# Nanobody variants against a Desulfovibrionaceae phage tail assembly protein

The target was a phage tail assembly protein from Desulfovibrionaceae, possibly a single domain of it.

Target sequence: MAEQTEVKKDVTYSPFTADYEDFDGKERKYTIRFRRPGRKELTTIAKASKAKQFDVMCNIITQIAHPDDAAQMKDIIKNEPVLAMSFVDTVFKKCGSGVVEPGN

Starting nanobody, numbered sequentially along the chain: QVQLVETGGGLVQPGGSLRLSCAASGFTFSSYPMGWARQVPGKGLEWVSRIISPRIVFYQDSVKGRFTISRDNAKSTVYLQMNSLKPEDTAVYYCAKDSGDLQEGYDLWGQGTQVTVSS

A model of the two together, with the target as the first chain:
């Protein structure tokens, strides 16, 4: 599937680095750059049923990945689904999840 | 009562080390990812590190290689080992509990612990 990602003026990508020990005990390190999801991407996630949220988020995280990193993100989704879920969770908490102020 | 309590902050010279601890109570600690965030003077709140499981941890680029997050589920405690500290690491550090929902953020925060890196 071709990604229709056009790098626009003023698009900023931020690196996310995961230290991951796979099932065989081998340590792996992944750095993937992501832009902020836009309103369209966030609306798509909000409309998804709970049963489909992971697949929708995986598709979107690939779309917001830096073009040079997108193939690696797709490979992680295919081969390391627990790590992919962790990337999805981390990226959306940094880039678009509501931030609850500390304390209360 | 559900709460997180940070300890271990203080004053340290550049190049020094500190270990922060965050004791959790009132929920099933092992079921939730945990994280550290910091409030740097003059900036908004920024994430520092996340621990999803003992095998999956994430770091902000500026702290990678210097900070290590870990957890001890038997003690319901998450740690942040901070080495090679720099003045720009000066902040109030907060421990945070993940909600467990992909679309929701952190739903519990500690009161914070001050870290000051200065000569």
């Amino acid at each position: 599937m071709a990604e229709q990602t056009e790098v626009k003026k003023d698009v900023t990508y931020s690196p996310f680095t995961a230290d991951y020990e796979d099932f065989d005990g081998k340590e792996r390190k992944y750095t993937i750059r992501f832009r902020r999801p836009g309103r369209k991407e966030l609306t798509t996630i909000a409309k998804a049923s709970k049963a489909k949220q992971f697949d929708v988020m995986c598709n979107i995280i690939t779309q917001i990945a830096h073009p040079d990193d997108a193939a690696q993100m797709k490979d992680i989704i295919k081969n390391e689904p627990v790590l992919a879920m962790s990337f999805v969770d981390t990226v959306f908490k940094k880039c678009g999840s509501g931030v609850v102020e500390p304390g209360n | 009562q559900v709460q997180l309590v940070e300890t271990g902050g203080g004053l340290v010279q550049p190049g020094g080390s500190l270990r922060l601890s965050c004791a959790a109570s009132g929920f099933t600690f092992s079921s939730y990812p945990m994280g550290w965030a910091r409030q740097v003077p003059g900036k908004g709140l920024e994430w520092v590190s996340r621990i999803i499981s003992p095998r999956i941890v994430f770091y902000q680029d500026s702290v990678k290689g210097r900070f290590t997050i870990s957890r001890d589920n038997a003690k319901s405690t998450v740690y942040l080992q901070m080495n090679s500290l720099k003045p720009e690491d000066t902040a109030v550090y907060y421990c945070a509990k993940d909600s467990g929902d992909l679309q929701e953020g952190y739903d519990l925060w500690g009161q914070g612990t001050q870290v000051t890196v200065s000569s």

All structures and binding effects described here were computed, and none is an experimental finding.

## CDR2 along the target strand

Per the model, I56V with F58I probably lowered affinity relative to the starting nanobody, the initial baseline. Binder I56 had rested against target Y20, V82, L83 and S86, and binder F58 against target A18, S86, F87 and T90, so both bridged a strand and a helix. The candidate could not be placed reliably. The smaller side chains may have underfilled this space, although their effects were not separated.

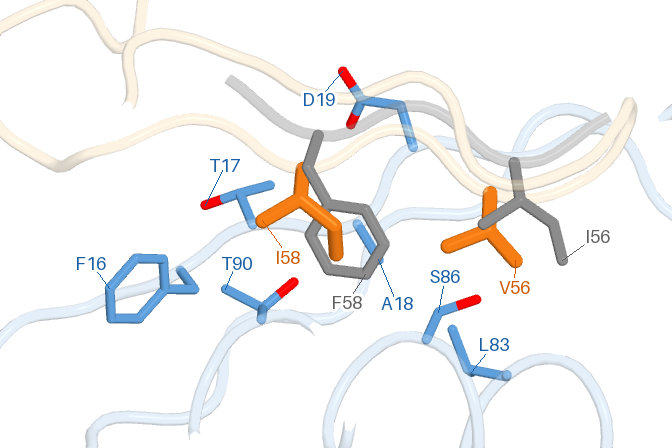
Binder I56V and F58I near target A18, L83, S86 and T90, with old side chains in gray, new ones in orange and target residues in blue. Dashes in these pictures mark polar contacts in a single prediction; the text counts only contacts that most of the models share.

The R55A/Y59F variant was predicted to engage the target far less strongly than the baseline did. Binder R55 and Y59 had formed main-chain hydrogen bonds with target strand residues E21 and T17, respectively, and R55 had also leaned on E21. No dependable binding geometry emerged. Alanine and phenylalanine can make the same backbone bonds, which suggests that at least one of the original side chains mattered too.

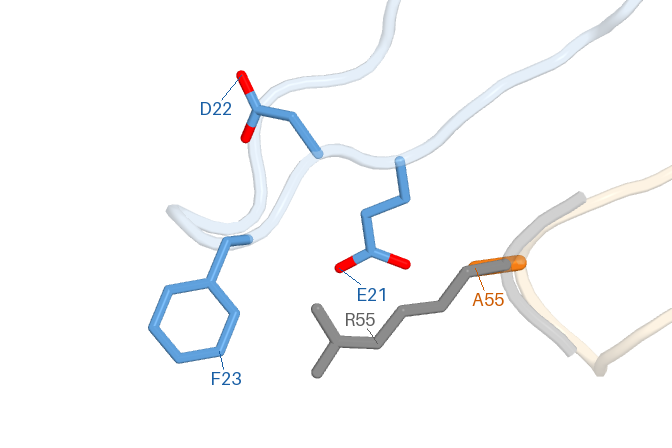
Binder R55A near target E21, D22 and F23, with the variant overlaid on the baseline pose.

For R55Y alone, predicted affinity fell sharply relative to the baseline. The candidate's placement was uncertain, leaving the fate of the backbone bond to target E21 unknown. A bulky side chain was evidently not enough at position 55. Arginine's positive charge may suit the acidic target residues E21 and D22, although the baseline showed no salt bridge there.

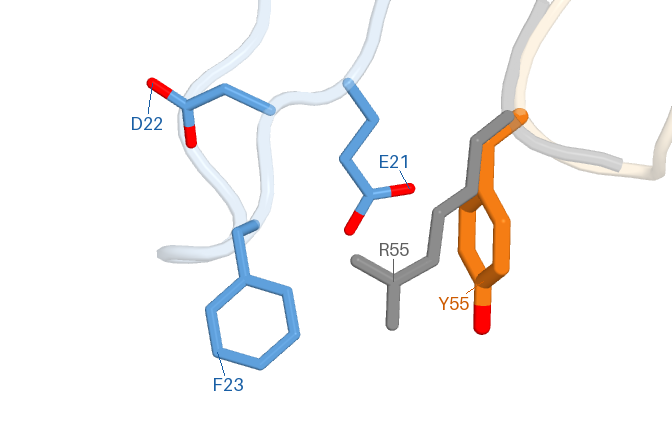
Binder R55Y beside target E21, D22 and F23, superimposed on the baseline pose.

## CDR3 and CDR2 against the target helices

Once Q103T was in the sequence, computed affinity was essentially unchanged. Binder Q103, in CDR3, had lain against target I45 and hydrogen-bonded to its backbone, whereas the shorter threonine only grazed target Q53. The glutamine's contacts therefore appeared to contribute little, and the baseline was kept.

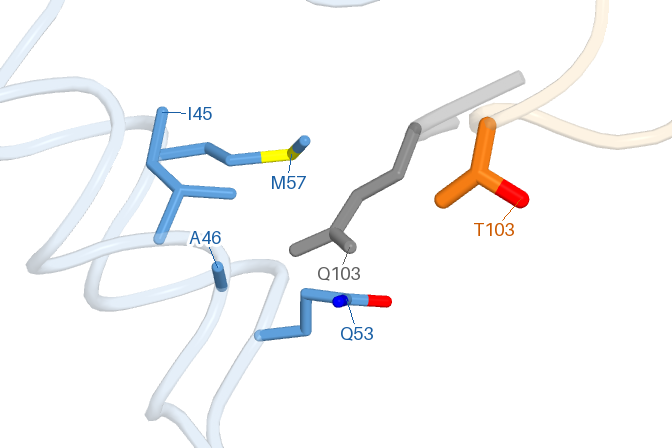
Binder Q103T among target I45, A46, Q53 and M57.

The R50N/D101Y variant was predicted to bind worse than the baseline. Binder R50, in CDR2, had made a salt bridge with target D89 and a hydrogen bond to target T90. Binder D101, in CDR3, had made a salt bridge with target K50 and a backbone hydrogen bond to target K93. The model found no convincing arrangement for the candidate. Removing the charges plausibly cost affinity, but the loss could not be assigned to either substitution.

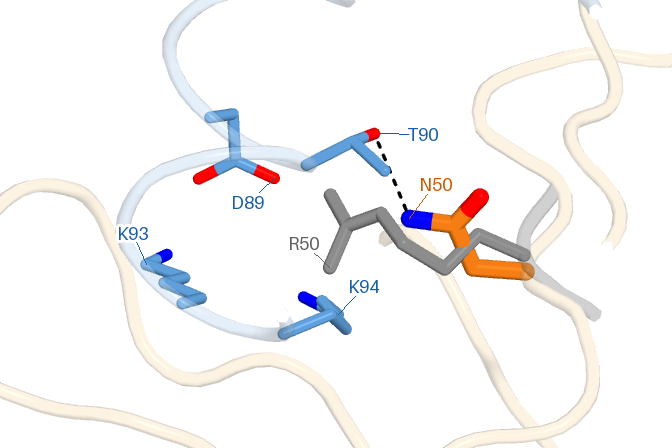
Binder R50N facing target D89, T90, K93 and K94.

According to the model, I56M with F58Q probably reduced affinity far below the baseline. The new contacts could not be established. Methionine is more flexible than the isoleucine that had met target Y20, V82 and L83, and glutamine put a polar amide where the ring had met target A18 and F87. Poorer nonpolar packing between strand and helix was a reasonable explanation.

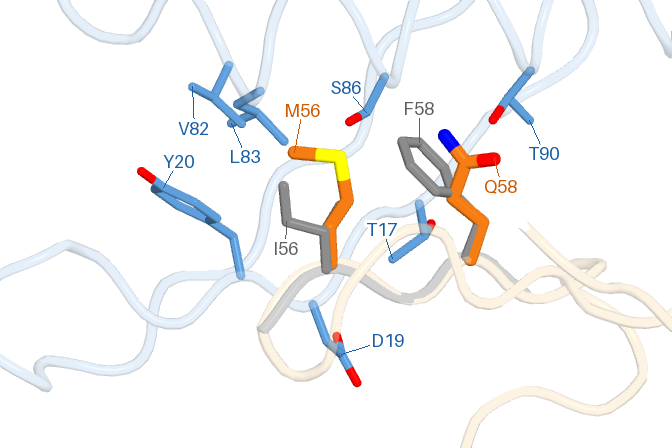
Binder I56M and F58Q near target Y20, V82, L83, S86 and T90, overlaid on the baseline pose.

The D101Q variant engaged the target about as strongly as the baseline in the prediction, and was not carried forward. Glutamine gave up the salt bridge to target K50 and only brushed target K93. Elsewhere, binder W109 gained contact with target E101, while binder Q103 lost its hydrogen bond to target I45. The salt bridge thus seemed dispensable, perhaps because such pairs gain little when they compete with water.

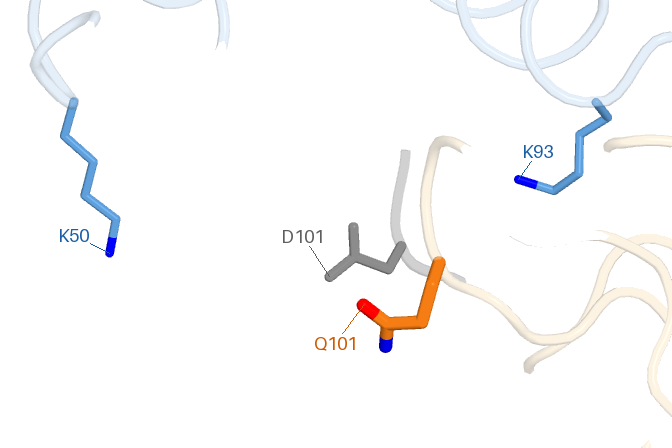
Binder D101Q with target K50 and K93.

For V57N with F58Q, modelled affinity dropped far below the baseline. Binder V57 had paired through its backbone with target D19, next to the F58 ring, and the candidate had no trustworthy pose. Asparagine favors extended strands less than valine does. F58Q had also appeared in an earlier large loss, which cast suspicion on it without isolating it.

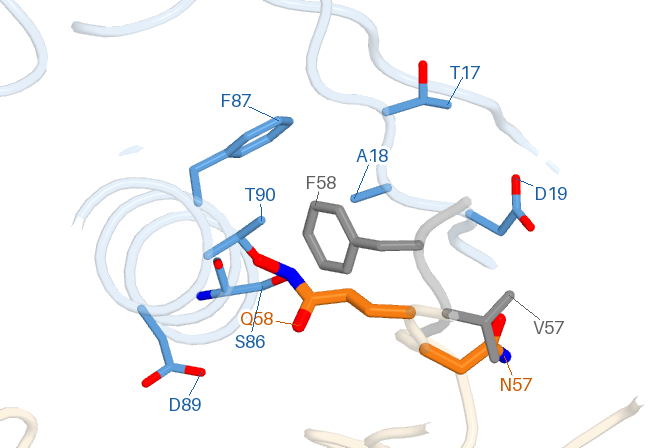
Binder V57N and F58Q near target A18, D19, S86, F87 and T90.

With I56V and F58Y in the sequence, expected affinity was much lower than the baseline's. No reliable complex was available to explain the loss. Tyrosine kept the aromatic ring, but its hydroxyl may have been hard to accommodate near target A18 and F87. The shorter side chain at binder position 56 could also have contributed.

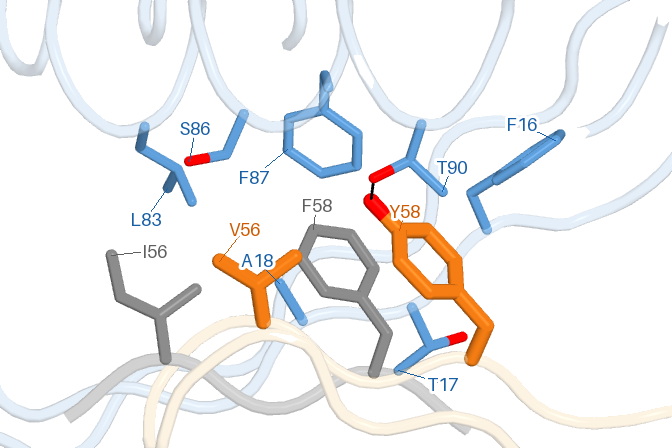
Binder I56V and F58Y beside target A18, L83, S86, F87 and T90.

The Q103F variant was predicted to bind better and became the baseline. Phenylalanine gave up the hydrogen bond to the backbone of target I45 and packed against target I45, M57 and F92. Binder framework residue L45 gained contacts with target V99 and V100, while binder D101 lost its salt bridge to target K50. These nonpolar helix residues probably suited a large hydrophobic side chain better than either glutamine or threonine.

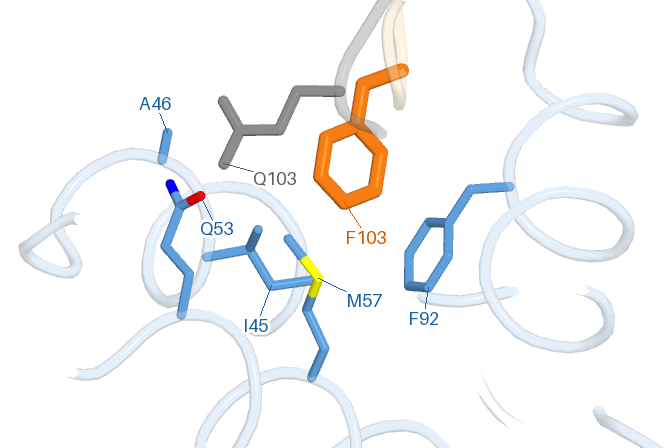
Binder Q103F among target I45, A46, Q53, M57 and F92.

## The strand edge and the adjoining helix

By the model's estimate, R50Q with V57F probably lowered affinity far below the Q103F baseline. Binder R50 had engaged target D89 and T90, and binder V57 had both paired with and rested on target D19. The candidate's binding mode was unresolved. Glutamine could not reproduce the salt bridge, and phenylalanine may have been a poor neighbor for the acidic D19, but neither effect was tested alone.

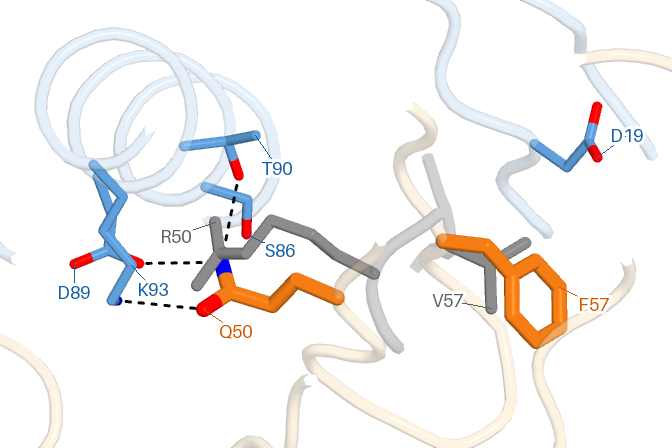
Binder R50Q and V57F with target D19, S86, D89, T90 and K93.

The V57R variant was computed to engage the target more strongly than the baseline did, and was carried forward with Q103F. Arginine preserved the backbone bond and packing with target D19 and added a salt bridge to target E27. Binder L102 gained contacts with target V88 and F92, while binder L45 lost target V99 and binder F103 lost target M57. The gain most likely came from a long, positive side chain reaching an acidic partner without disturbing the strand pairing.

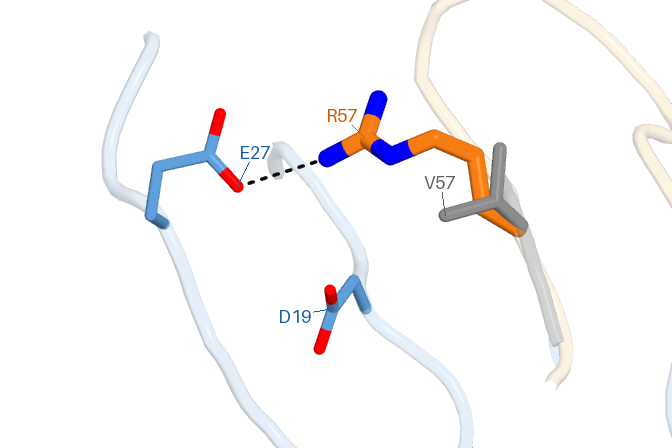
Binder V57R with target D19 and E27.

For F58I alone, predicted affinity fell relative to the V57R/Q103F baseline. Isoleucine still touched target A18, S86 and T90 but no longer reached target F87. Binder I52 gained contact with target S86, and binder L45 lost target V100. This candidate isolated position 58 and suggested that the ring's reach to F87 was worth more than a smaller aliphatic side chain could supply.

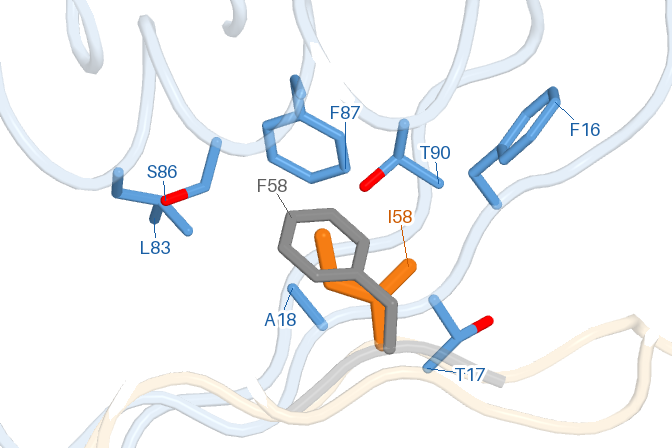
Binder F58I near target A18, S86, F87 and T90.

Once R57A and F58S were introduced, computed affinity was far lower than the baseline's. The model could not settle on a pose. Alanine could not maintain the salt bridge to target E27, and serine offered little to fill the space by target A18 and F87. The pair presumably weakened two adjacent anchors together.

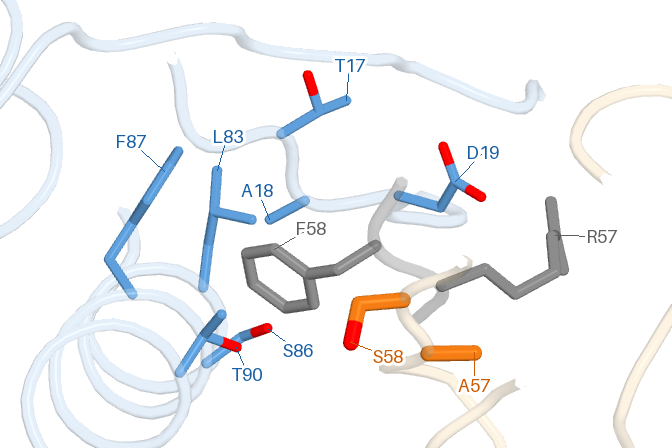
Binder R57A and F58S beside target A18, D19, S86, F87 and T90.

## CDR3 and the polar helix surface

The F103L variant was predicted to bind about as well as the baseline, and F103 was retained. In that baseline the phenylalanine packed against target I45, whereas leucine made only glancing contact with target A46 and S97. Binder Y106 gained contact with target K93, and binder L45 lost target V100. The contacts did not explain the tie, though hydrophobic character may have mattered more here than a particular ring interaction.

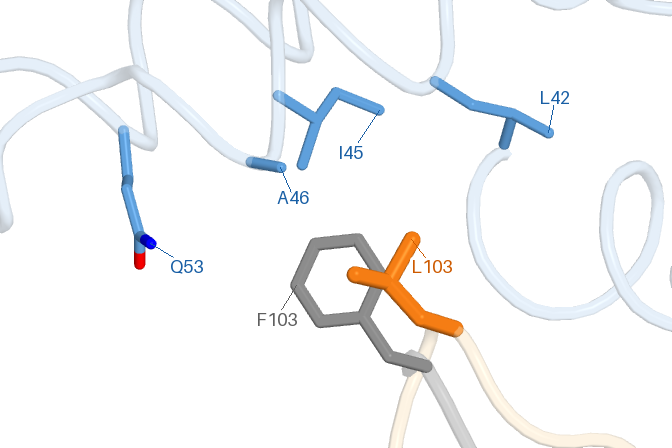
Binder F103L among target L42, I45, A46 and Q53.

Per the model, D101G probably left affinity about level, and the baseline stood. The aspartate's backbone hydrogen bond to target K93 gave way to a marginal contact. Binder L45 lost target V100, and binder L102 lost target F92. Together with D101Q, this suggested that the side chain at position 101 carried little of the interface.

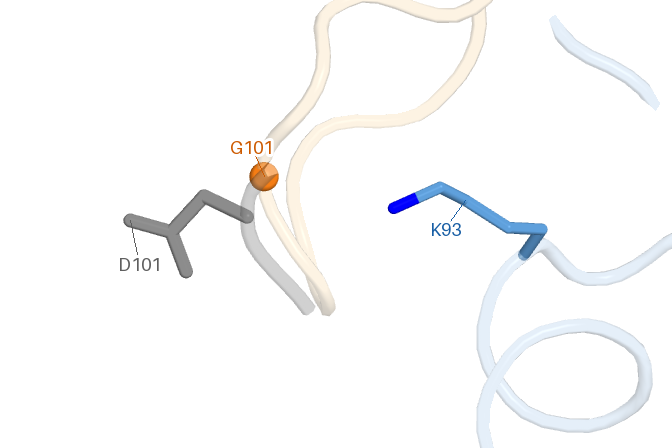
Binder D101G next to target K93.

The R50T/D101L variant engaged the target less strongly than the baseline in the calculation. Threonine lost the salt bridge to target D89 and the hydrogen bond to target T90, and only skimmed target K94. Leucine kept the backbone bond to target K93. Binder F103 regained target M57, while binder L102 lost target V88 and F92. Because position 101 had tolerated glutamine and glycine, removal of R50 was the likelier cause, although a cost from leucine was not excluded.

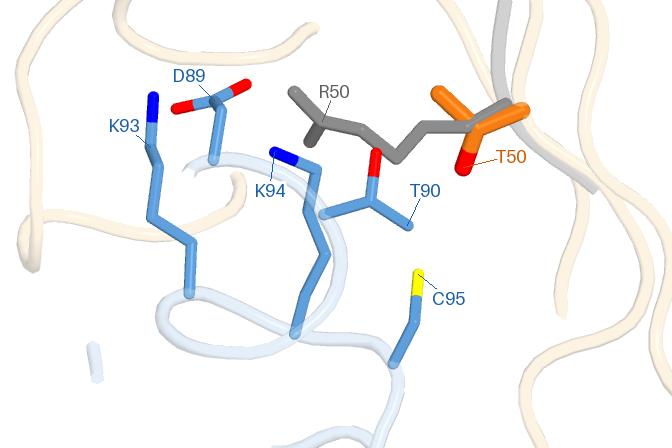
Binder R50T facing target D89, T90, K93 and K94.

For I52E with E104L, predicted affinity rose relative to the baseline, and both substitutions were kept. Binder I52 had scarcely reached target S86, D89 and T90. Glutamate packed against S86 and hydrogen-bonded to it, despite lying near the like charge of D89. At binder position 104, a faint contact with target K93 became an equally faint one with target G98.

Nearby, binder W47, R50 and L102 gained packing with target T90, D89 and I45, respectively, and binder D98 was no longer close to the like-charged D89. Binder D101 lost its backbone bond to target K93, and L102 lost contact with D89. The new hydrogen bond may have helped, as may a less acidic CDR3, but neither substitution could be credited alone.

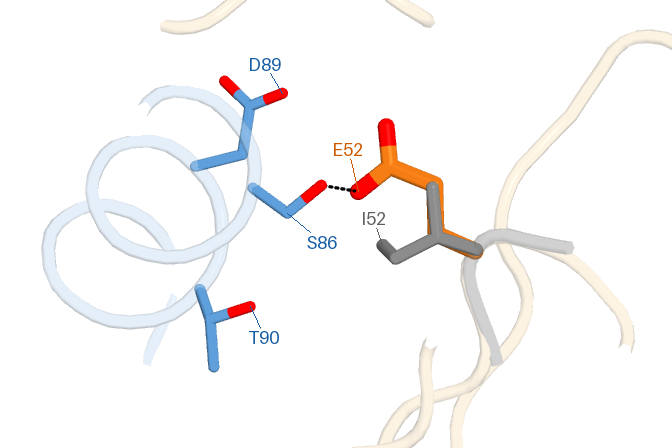
Binder I52E with target S86, D89 and T90.

## The interface as a whole

The best design combined I52E, V57R, Q103F and E104L. It was predicted to bind far better than the starting nanobody, with moderate confidence in the modelled interface.

Final sequence: QVQLVETGGGLVQPGGSLRLSCAASGFTFSSYPMGWARQVPGKGLEWVSRIESPRIRFYQDSVKGRFTISRDNAKSTVYLQMNSLKPEDTAVYYCAKDSGDLFLGYDLWGQGTQVTVSS

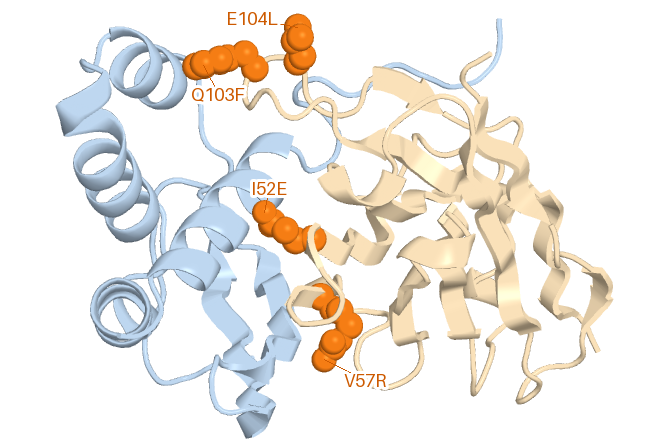
The final complex, with the target in pale blue, the binder in pale orange and side chains that differ from the start as orange spheres.

The predictions favored a CDR2 that paired its backbone with the target strand, through binder positions 55, 57 and 59 opposite target E21, D19 and T17. Arginine suited both 55 and 57, the latter reaching target E27. Phenylalanine was preferred at 58, between target A18 and F87, and arginine appeared best at 50, opposite target D89 and T90. Binder I56 lay against target Y20, but it was changed only together with F58, so its own requirement remained uncertain.

In CDR3, the predictions favored a sizeable hydrophobic residue at 103, phenylalanine or leucine, near the target helix bearing L42, I45 and A46. Position 101 was permissive, and E52 and L104 were supported only as a pair. Binder D98, L102 and Y106 around target K93, and framework residues including L45, W47 and W109, also made contacts but were not varied.

The changes to avoid, on these predictions, were replacing F58 with a smaller or more polar residue, exchanging R55 for an uncharged one and, less certainly, removing the charge at binder position 50.